Client: The target is a DUF3263 domain-containing protein from Williamsia: MATSDTSAPVVSAAAVLAFGRRWSAYGGGPAEDIMVEFGWTSDRFFTELLQLLSTHPPGDLPAPVVASMIEVCRRRIWMGQ

The starting antibody Fv, numbered sequentially along each chain, is: VH: QVQLVQSGAEVKKPGSSVKVSCKASGGTYSSYVISWVRQAPGQGLEWMGWINIKKGKKNYAQKFQGRVIITADESSNTAYMELNSLKSEDTAVYYCAKIENLQDPRVRGFYVEVIGIWGQGTMVTVSS VL: DIVLTQTPLSLPVSLGDQASISCRSSQSLSDGNPFNYLHWYLQKPGQSPKLLIYKTSNRFSGVPDRFSGSGSGTDFTLKISRVEAEDLGVYFCSQADSKVRYTFGAGTKLELK

Consultant: Every structure and binding outcome here is a prediction from modelled complexes, not a measurement.

Client: The first round is heavy-chain I99F + light-chain S98Q. Ile99 packs against target Met79, and Ser98 hydrogen-bonds to target Glu71. Is this variant worth synthesizing for tighter binding?

Consultant: Probably not; predicted binding looks unchanged. Phe99 still meets Met79, while Gln98 only grazes Glu71 and Arg75. Both mutations may be tolerated, or their effects may cancel. The starting design remains the parent sequence.

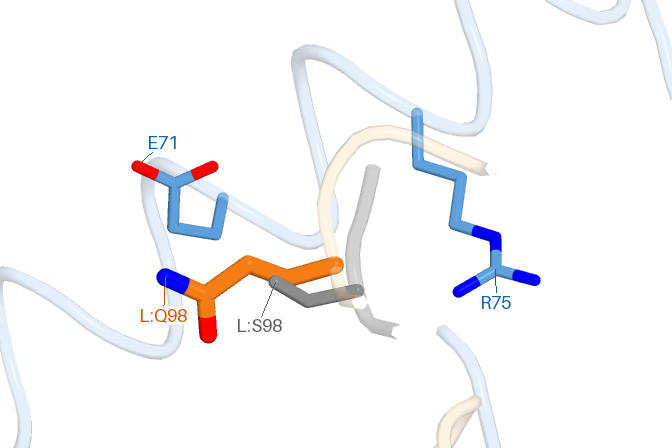
Light-chain S98Q beside target Glu71 and Arg75, with the old side chain gray, the new one orange and target residues blue. Each close-up shows one of several predicted models, with close polar atoms joined by dashes; the description keeps to bonds found in a majority of the models.

Client: Heavy-chain Arg108, in CDR-H3, forms a salt bridge with target Asp33. In the model, does R108Y tighten or loosen the complex?

Consultant: It loosens the modelled complex. Tyrosine packs against Trp23 and Asp33 and hydrogen-bonds to the aspartate, but these neutral contacts apparently cannot replace the ion pair.

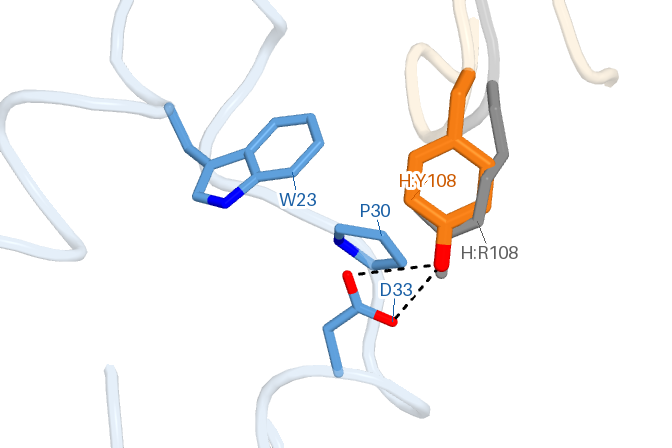
Heavy-chain R108Y with target Trp23, Pro30 and Asp33.

Client: Heavy-chain Lys55, in CDR-H2, pairs with target Asp43, hydrogen-bonds to the Ile77 backbone and touches Gly80. Should I expect K55D to boost binding?

Consultant: No, expect a steep decline, with no reliable pose predicted. Aspartate would probably repel Asp43, and it cannot donate a hydrogen bond to a backbone carbonyl.

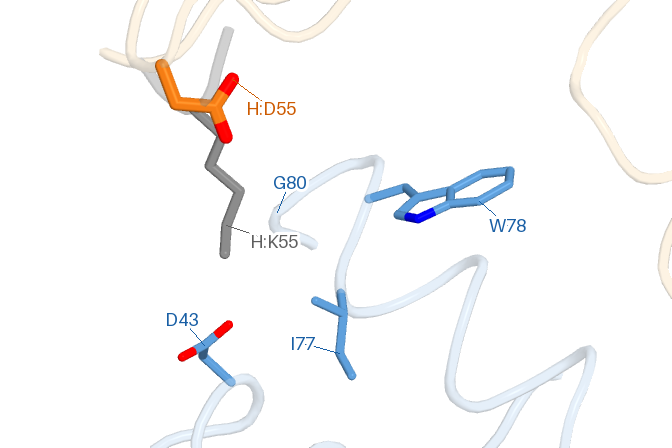
Heavy-chain K55D with target Asp43, Ile77, Trp78 and Gly80.

Client: Heavy-chain Glu113 makes a salt bridge with target Arg75 and lies against Met79. Does E113K favour binding or disfavour it?

Consultant: The prediction strongly disfavours it, and the model cannot place the antibody with confidence. Lysine likely turns the attraction to Arg75 into repulsion.

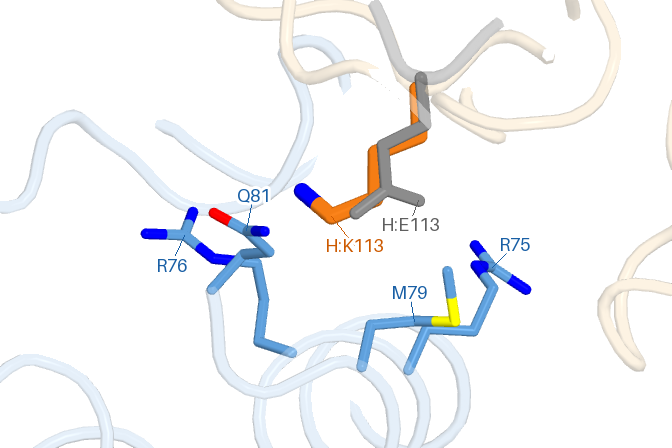
Heavy-chain E113K with target Arg75, Arg76, Met79 and Gln81.

Client: Summarise the binding consequence of heavy-chain E113W, which replaces that same Arg75 partner with an aromatic residue.

Consultant: Reduced predicted binding, though less severely than with lysine. Tryptophan rests against Arg76, Met79 and Gln81 and hydrogen-bonds to Gln81, while a backbone hydrogen bond to Arg75 shifts from light-chain Asp97 to Ser98. Both replacements suggest that the negative charge matters more than added surface.

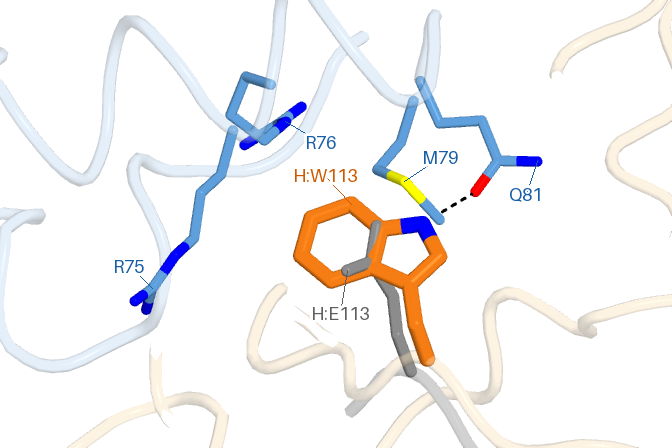
Heavy-chain E113W with target Arg75, Arg76, Met79 and Gln81.

Client: Heavy-chain Phe110 packs against target Tyr26, and light-chain Ser98 bonds to target Glu71. Rate F110S + S98F: helps, hurts or neutral?

Consultant: It hurts predicted binding. Ser110 hardly reaches Tyr26, and Phe98 touches Glu71 without the hydrogen bond. Either loss could be responsible.

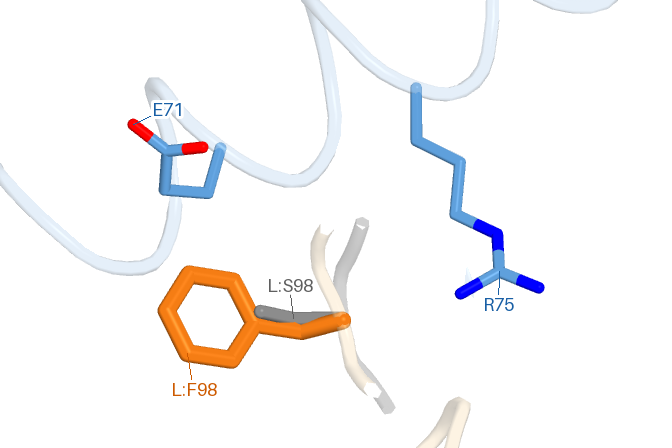
Light-chain S98F with target Glu71 and Arg75.

Client: Heavy-chain Gly109 lightly brushes target Trp23, Tyr26, Gly29 and Pro30. Would G109V be worth making?

Consultant: No, it is predicted to bind far worse, and no dependable pose emerges. A branched side chain may not fit there, or the loop may need backbone angles that favour glycine.

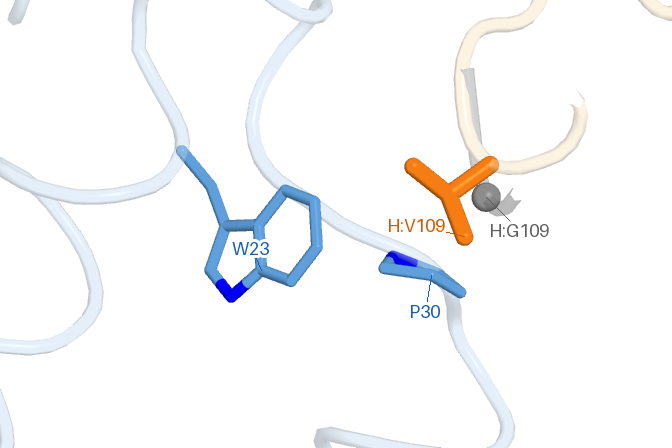
Heavy-chain G109V with target Trp23 and Pro30.

Client: Does heavy-chain G109S, at the same lightly touching glycine, tighten or loosen the modelled complex?

Consultant: It loosens it greatly in the model, again leaving the pose uncertain. Since even a small polar side chain fares badly, the position seems to need glycine's compactness or flexibility.

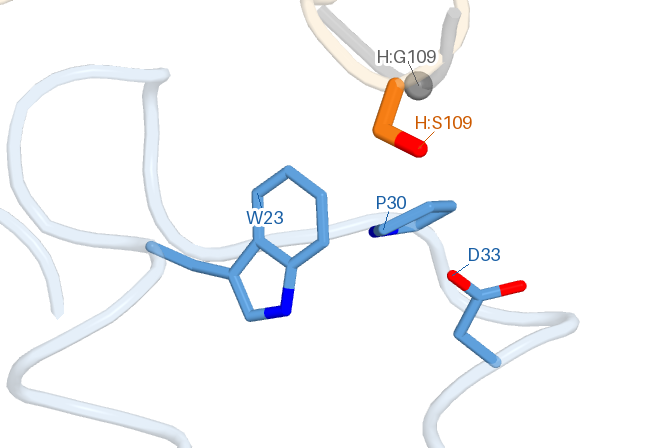
Heavy-chain G109S with target Trp23, Pro30 and Asp33.

Client: Heavy-chain Asn101 sits against target Gln81. Should I expect a boost from N101R?

Consultant: Yes, a boost is predicted, and N101R joins the parent sequence. Arginine keeps the Gln81 contact but comes close to the target's Arg76, a like charge, so the contacts do not readily explain the gain.

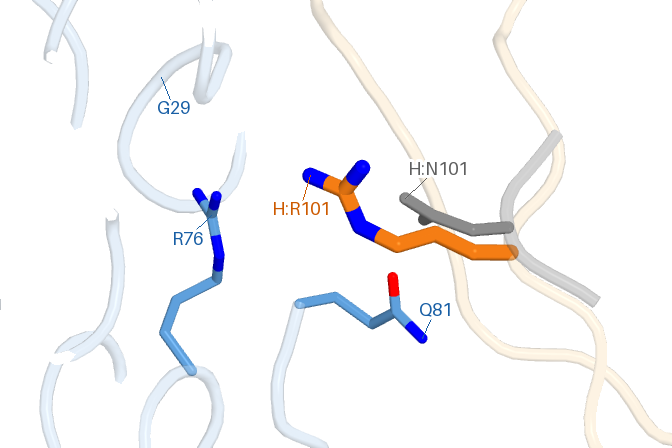
Heavy-chain N101R with target Gly29, Arg76 and Gln81.

Client: Heavy-chain Arg106 has no lasting contact with the target. Does R106D favour binding or disfavour it?

Consultant: The model disfavours it. Aspartate makes no steady contact either, but light-chain Lys99 loses its packing against target Trp78. The effect is presumably indirect, through loop shape or overall charge.

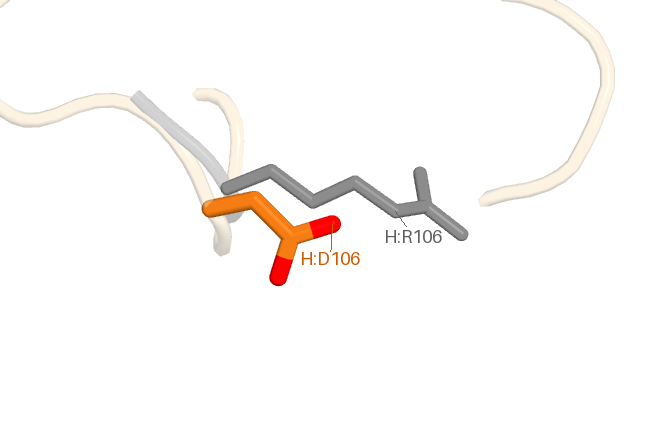
Heavy-chain R106D, with no target residue near enough to be drawn.

Client: Back at heavy-chain Phe110, which lies against target Tyr26, summarise the consequence of F110M.

Consultant: Essentially unaltered binding is predicted, so the parent sequence keeps phenylalanine. Methionine also packs against Tyr26, suggesting that a flexible hydrophobic side chain can stand in for the ring.

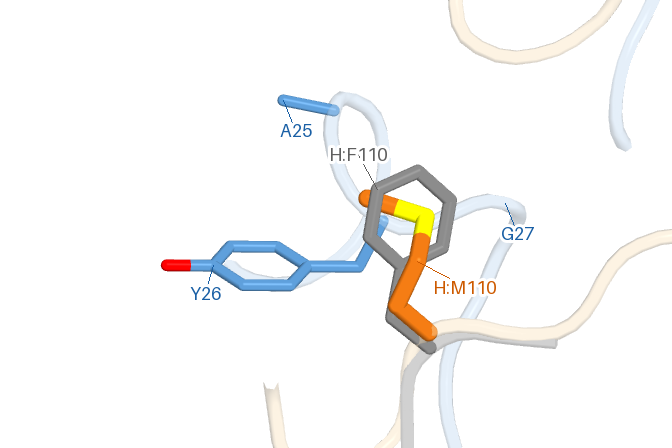
Heavy-chain F110M with target Ala25, Tyr26 and Gly27.

Client: Rate heavy-chain F110M + light-chain V100L. Phe110 contacts target Tyr26, and Val100, in CDR-L3, contacts target Arg75 and Met79.

Consultant: The pair helps in the prediction, and both mutations enter the parent sequence. Each new residue keeps its predecessor's partners. Heavy-chain Trp50 moves from target Met79 to Trp78, and light-chain Pro34 and Ser98 gain packing on target Val72 and Glu71, respectively. Because F110M alone was neutral, leucine probably drives the gain by filling its space better, although it may depend on Met110.

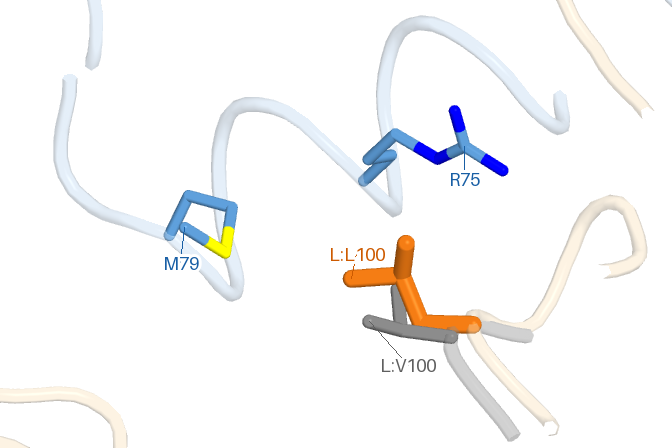
Light-chain V100L with target Arg75 and Met79.

Client: Heavy-chain Lys57 rests on target Trp78. Is K57A worth synthesizing for tighter binding?

Consultant: Probably not; computed binding is about the same, so lysine stays. Alanine still touches Trp78, and heavy-chain Lys55 gains packing against target Ile77. The length and charge at position 57 seem dispensable.

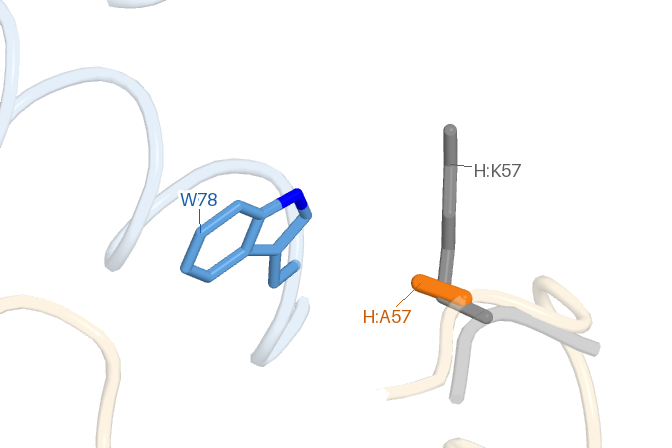
Heavy-chain K57A with target Trp78.

Client: Heavy-chain Met110 packs against target Tyr26, and light-chain Pro34 against target Ala25, Gly27 and Val72. Does M110G + P34A tighten or loosen the complex?

Consultant: It loosens the modelled complex considerably. Gly110 scarcely meets Tyr26. Ala34 keeps Ala25 and makes a backbone hydrogen bond to Arg75, but loses Gly27 and Val72. Reduced packing and floppier loops are plausible causes, though the blame cannot be divided between the mutations.

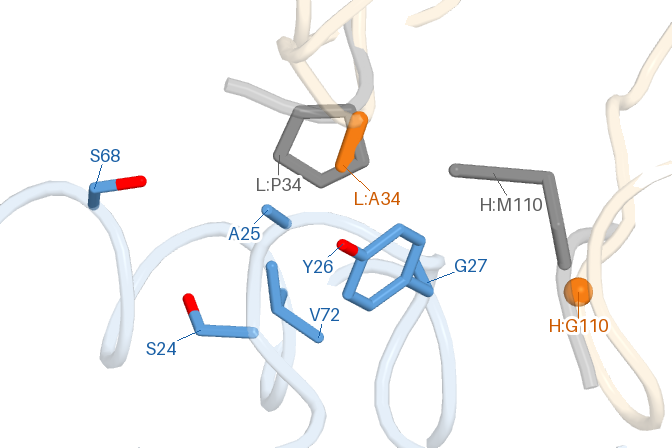
Light-chain P34A + heavy-chain M110G with target Ser24, Ala25, Tyr26, Gly27, Ser68 and Val72.

Client: Heavy-chain Ile99 contacts target Met79. Should I expect I99L to improve binding?

Consultant: No, the model points to a decline. Leucine only skims Met79. Heavy-chain Val33 also loses Met79 and Glu113 loses packing on Arg75, although heavy-chain Ser30 gains a backbone hydrogen bond to target Gln81. Phenylalanine kept the Met79 contact in the neutral first round, so reaching that methionine may matter more than hydrophobicity alone.

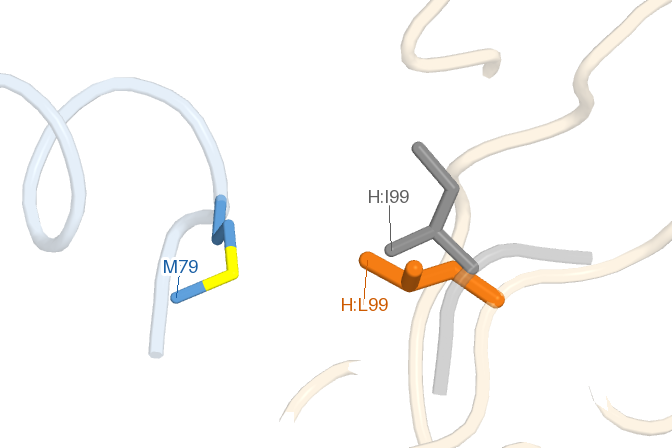
Heavy-chain I99L with target Met79.

Client: Light-chain Phe35, in CDR-L1, covers target Ser68, Glu71, Val72 and Arg75, while light-chain Leu100 meets Arg75 and Met79. Does F35L + L100F favour binding?

Consultant: The prediction heavily disfavours it. Leu35 retains only Arg75, adding a backbone hydrogen bond to it, while Phe100 keeps the same partners. Light-chain Pro34 loses Gly27 and Val72, and Asp97 loses its bond to Arg75, though Ser98 gains one to Glu71. Lost coverage of the target helix or crowding at position 100 could each contribute.

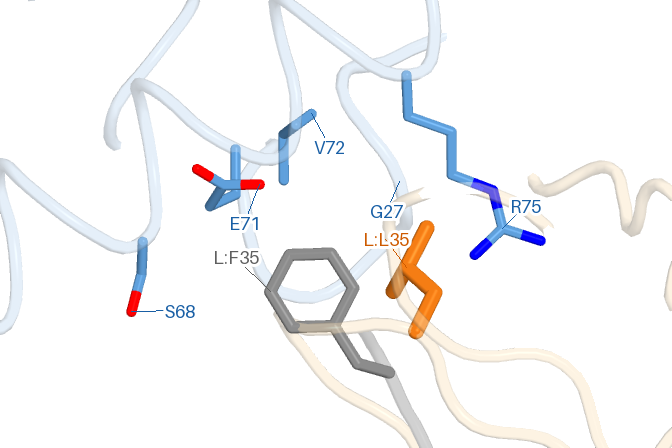
Light-chain F35L with target Gly27, Ser68, Glu71, Val72 and Arg75.

Client: Summarise the effect of heavy-chain R108K, at the arginine that pairs with target Asp33.

Consultant: Reduced binding is predicted. Lysine keeps the charge but forms no salt bridge and merely grazes Trp23. Taken with the tyrosine result, this suggests that Asp33 is best engaged by arginine's longer reach and broad guanidinium group.

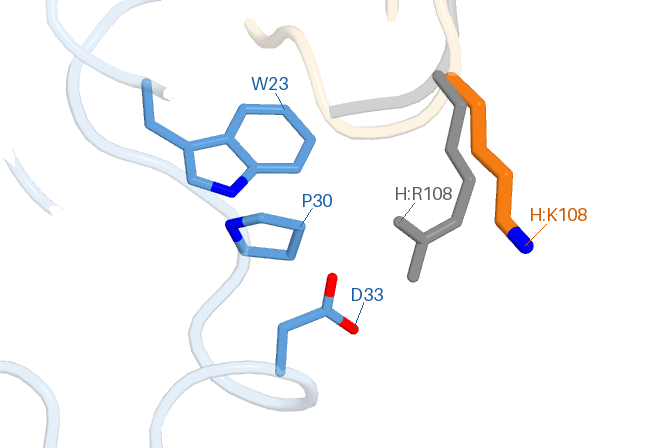
Heavy-chain R108K with target Trp23, Pro30 and Asp33.

Client: Heavy-chain Tyr111 makes only glancing contact with target Tyr26. Rate Y111E: helps, hurts or neutral?

Consultant: It helps predicted binding and is carried forward. Glu111 forms a backbone-to-backbone hydrogen bond with Tyr26. Since the side chain takes no part in that bond, the mutation may work by letting the loop settle closer.

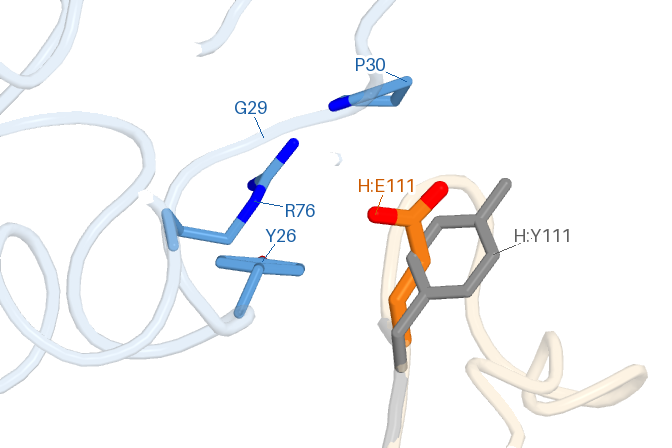
Heavy-chain Y111E with target Tyr26, Gly29, Pro30 and Arg76.

Client: Which design comes out best overall?

Consultant: The one with heavy-chain N101R + F110M + Y111E and light-chain V100L. It is predicted to bind far better than the start, with a confidently modelled interface. Its sequence is: VH: QVQLVQSGAEVKKPGSSVKVSCKASGGTYSSYVISWVRQAPGQGLEWMGWINIKKGKKNYAQKFQGRVIITADESSNTAYMELNSLKSEDTAVYYCAKIERLQDPRVRGMEVEVIGIWGQGTMVTVSS VL: DIVLTQTPLSLPVSLGDQASISCRSSQSLSDGNPFNYLHWYLQKPGQSPKLLIYKTSNRFSGVPDRFSGSGSGTDFTLKISRVEAEDLGVYFCSQADSKLRYTFGAGTKLELK

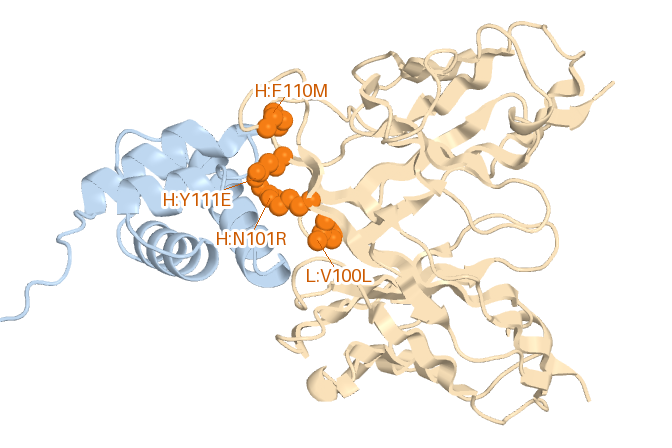
The whole final complex, with the target pale blue, the binder pale orange and side chains that differ from the start as orange spheres.

Client: What does this target want from a binder?

Consultant: The predictions favour matched charges: heavy-chain Lys55 against target Asp43, Glu113 against Arg75, and specifically arginine at 108 against Asp33.

They also favour well-fitted hydrophobic packing. Heavy-chain Val33 and Ile99 and light-chain Leu100 gather around target Met79, heavy-chain Trp50 meets Trp78, and light-chain Pro34 and Phe35 cover the helix around Val72. Target Tyr26 suits a sizeable nonpolar residue at heavy-chain 110, either phenylalanine or methionine.

Elsewhere in CDR-H3, the models prefer glycine at 109, glutamate at 111 and arginine at 101, which in the final complex packs against target Arg76 and hydrogen-bonds to the Gly27 backbone. Heavy-chain 57 looks permissive.

They argue against reversing charges, even at the non-contacting heavy-chain Arg106, trading salt bridges for aromatic bulk, or adding a side chain at heavy-chain 109. Shrinking the packing residues looks risky too, though that evidence comes from paired mutations, and even a swap as mild as heavy-chain I99L can cost predicted binding.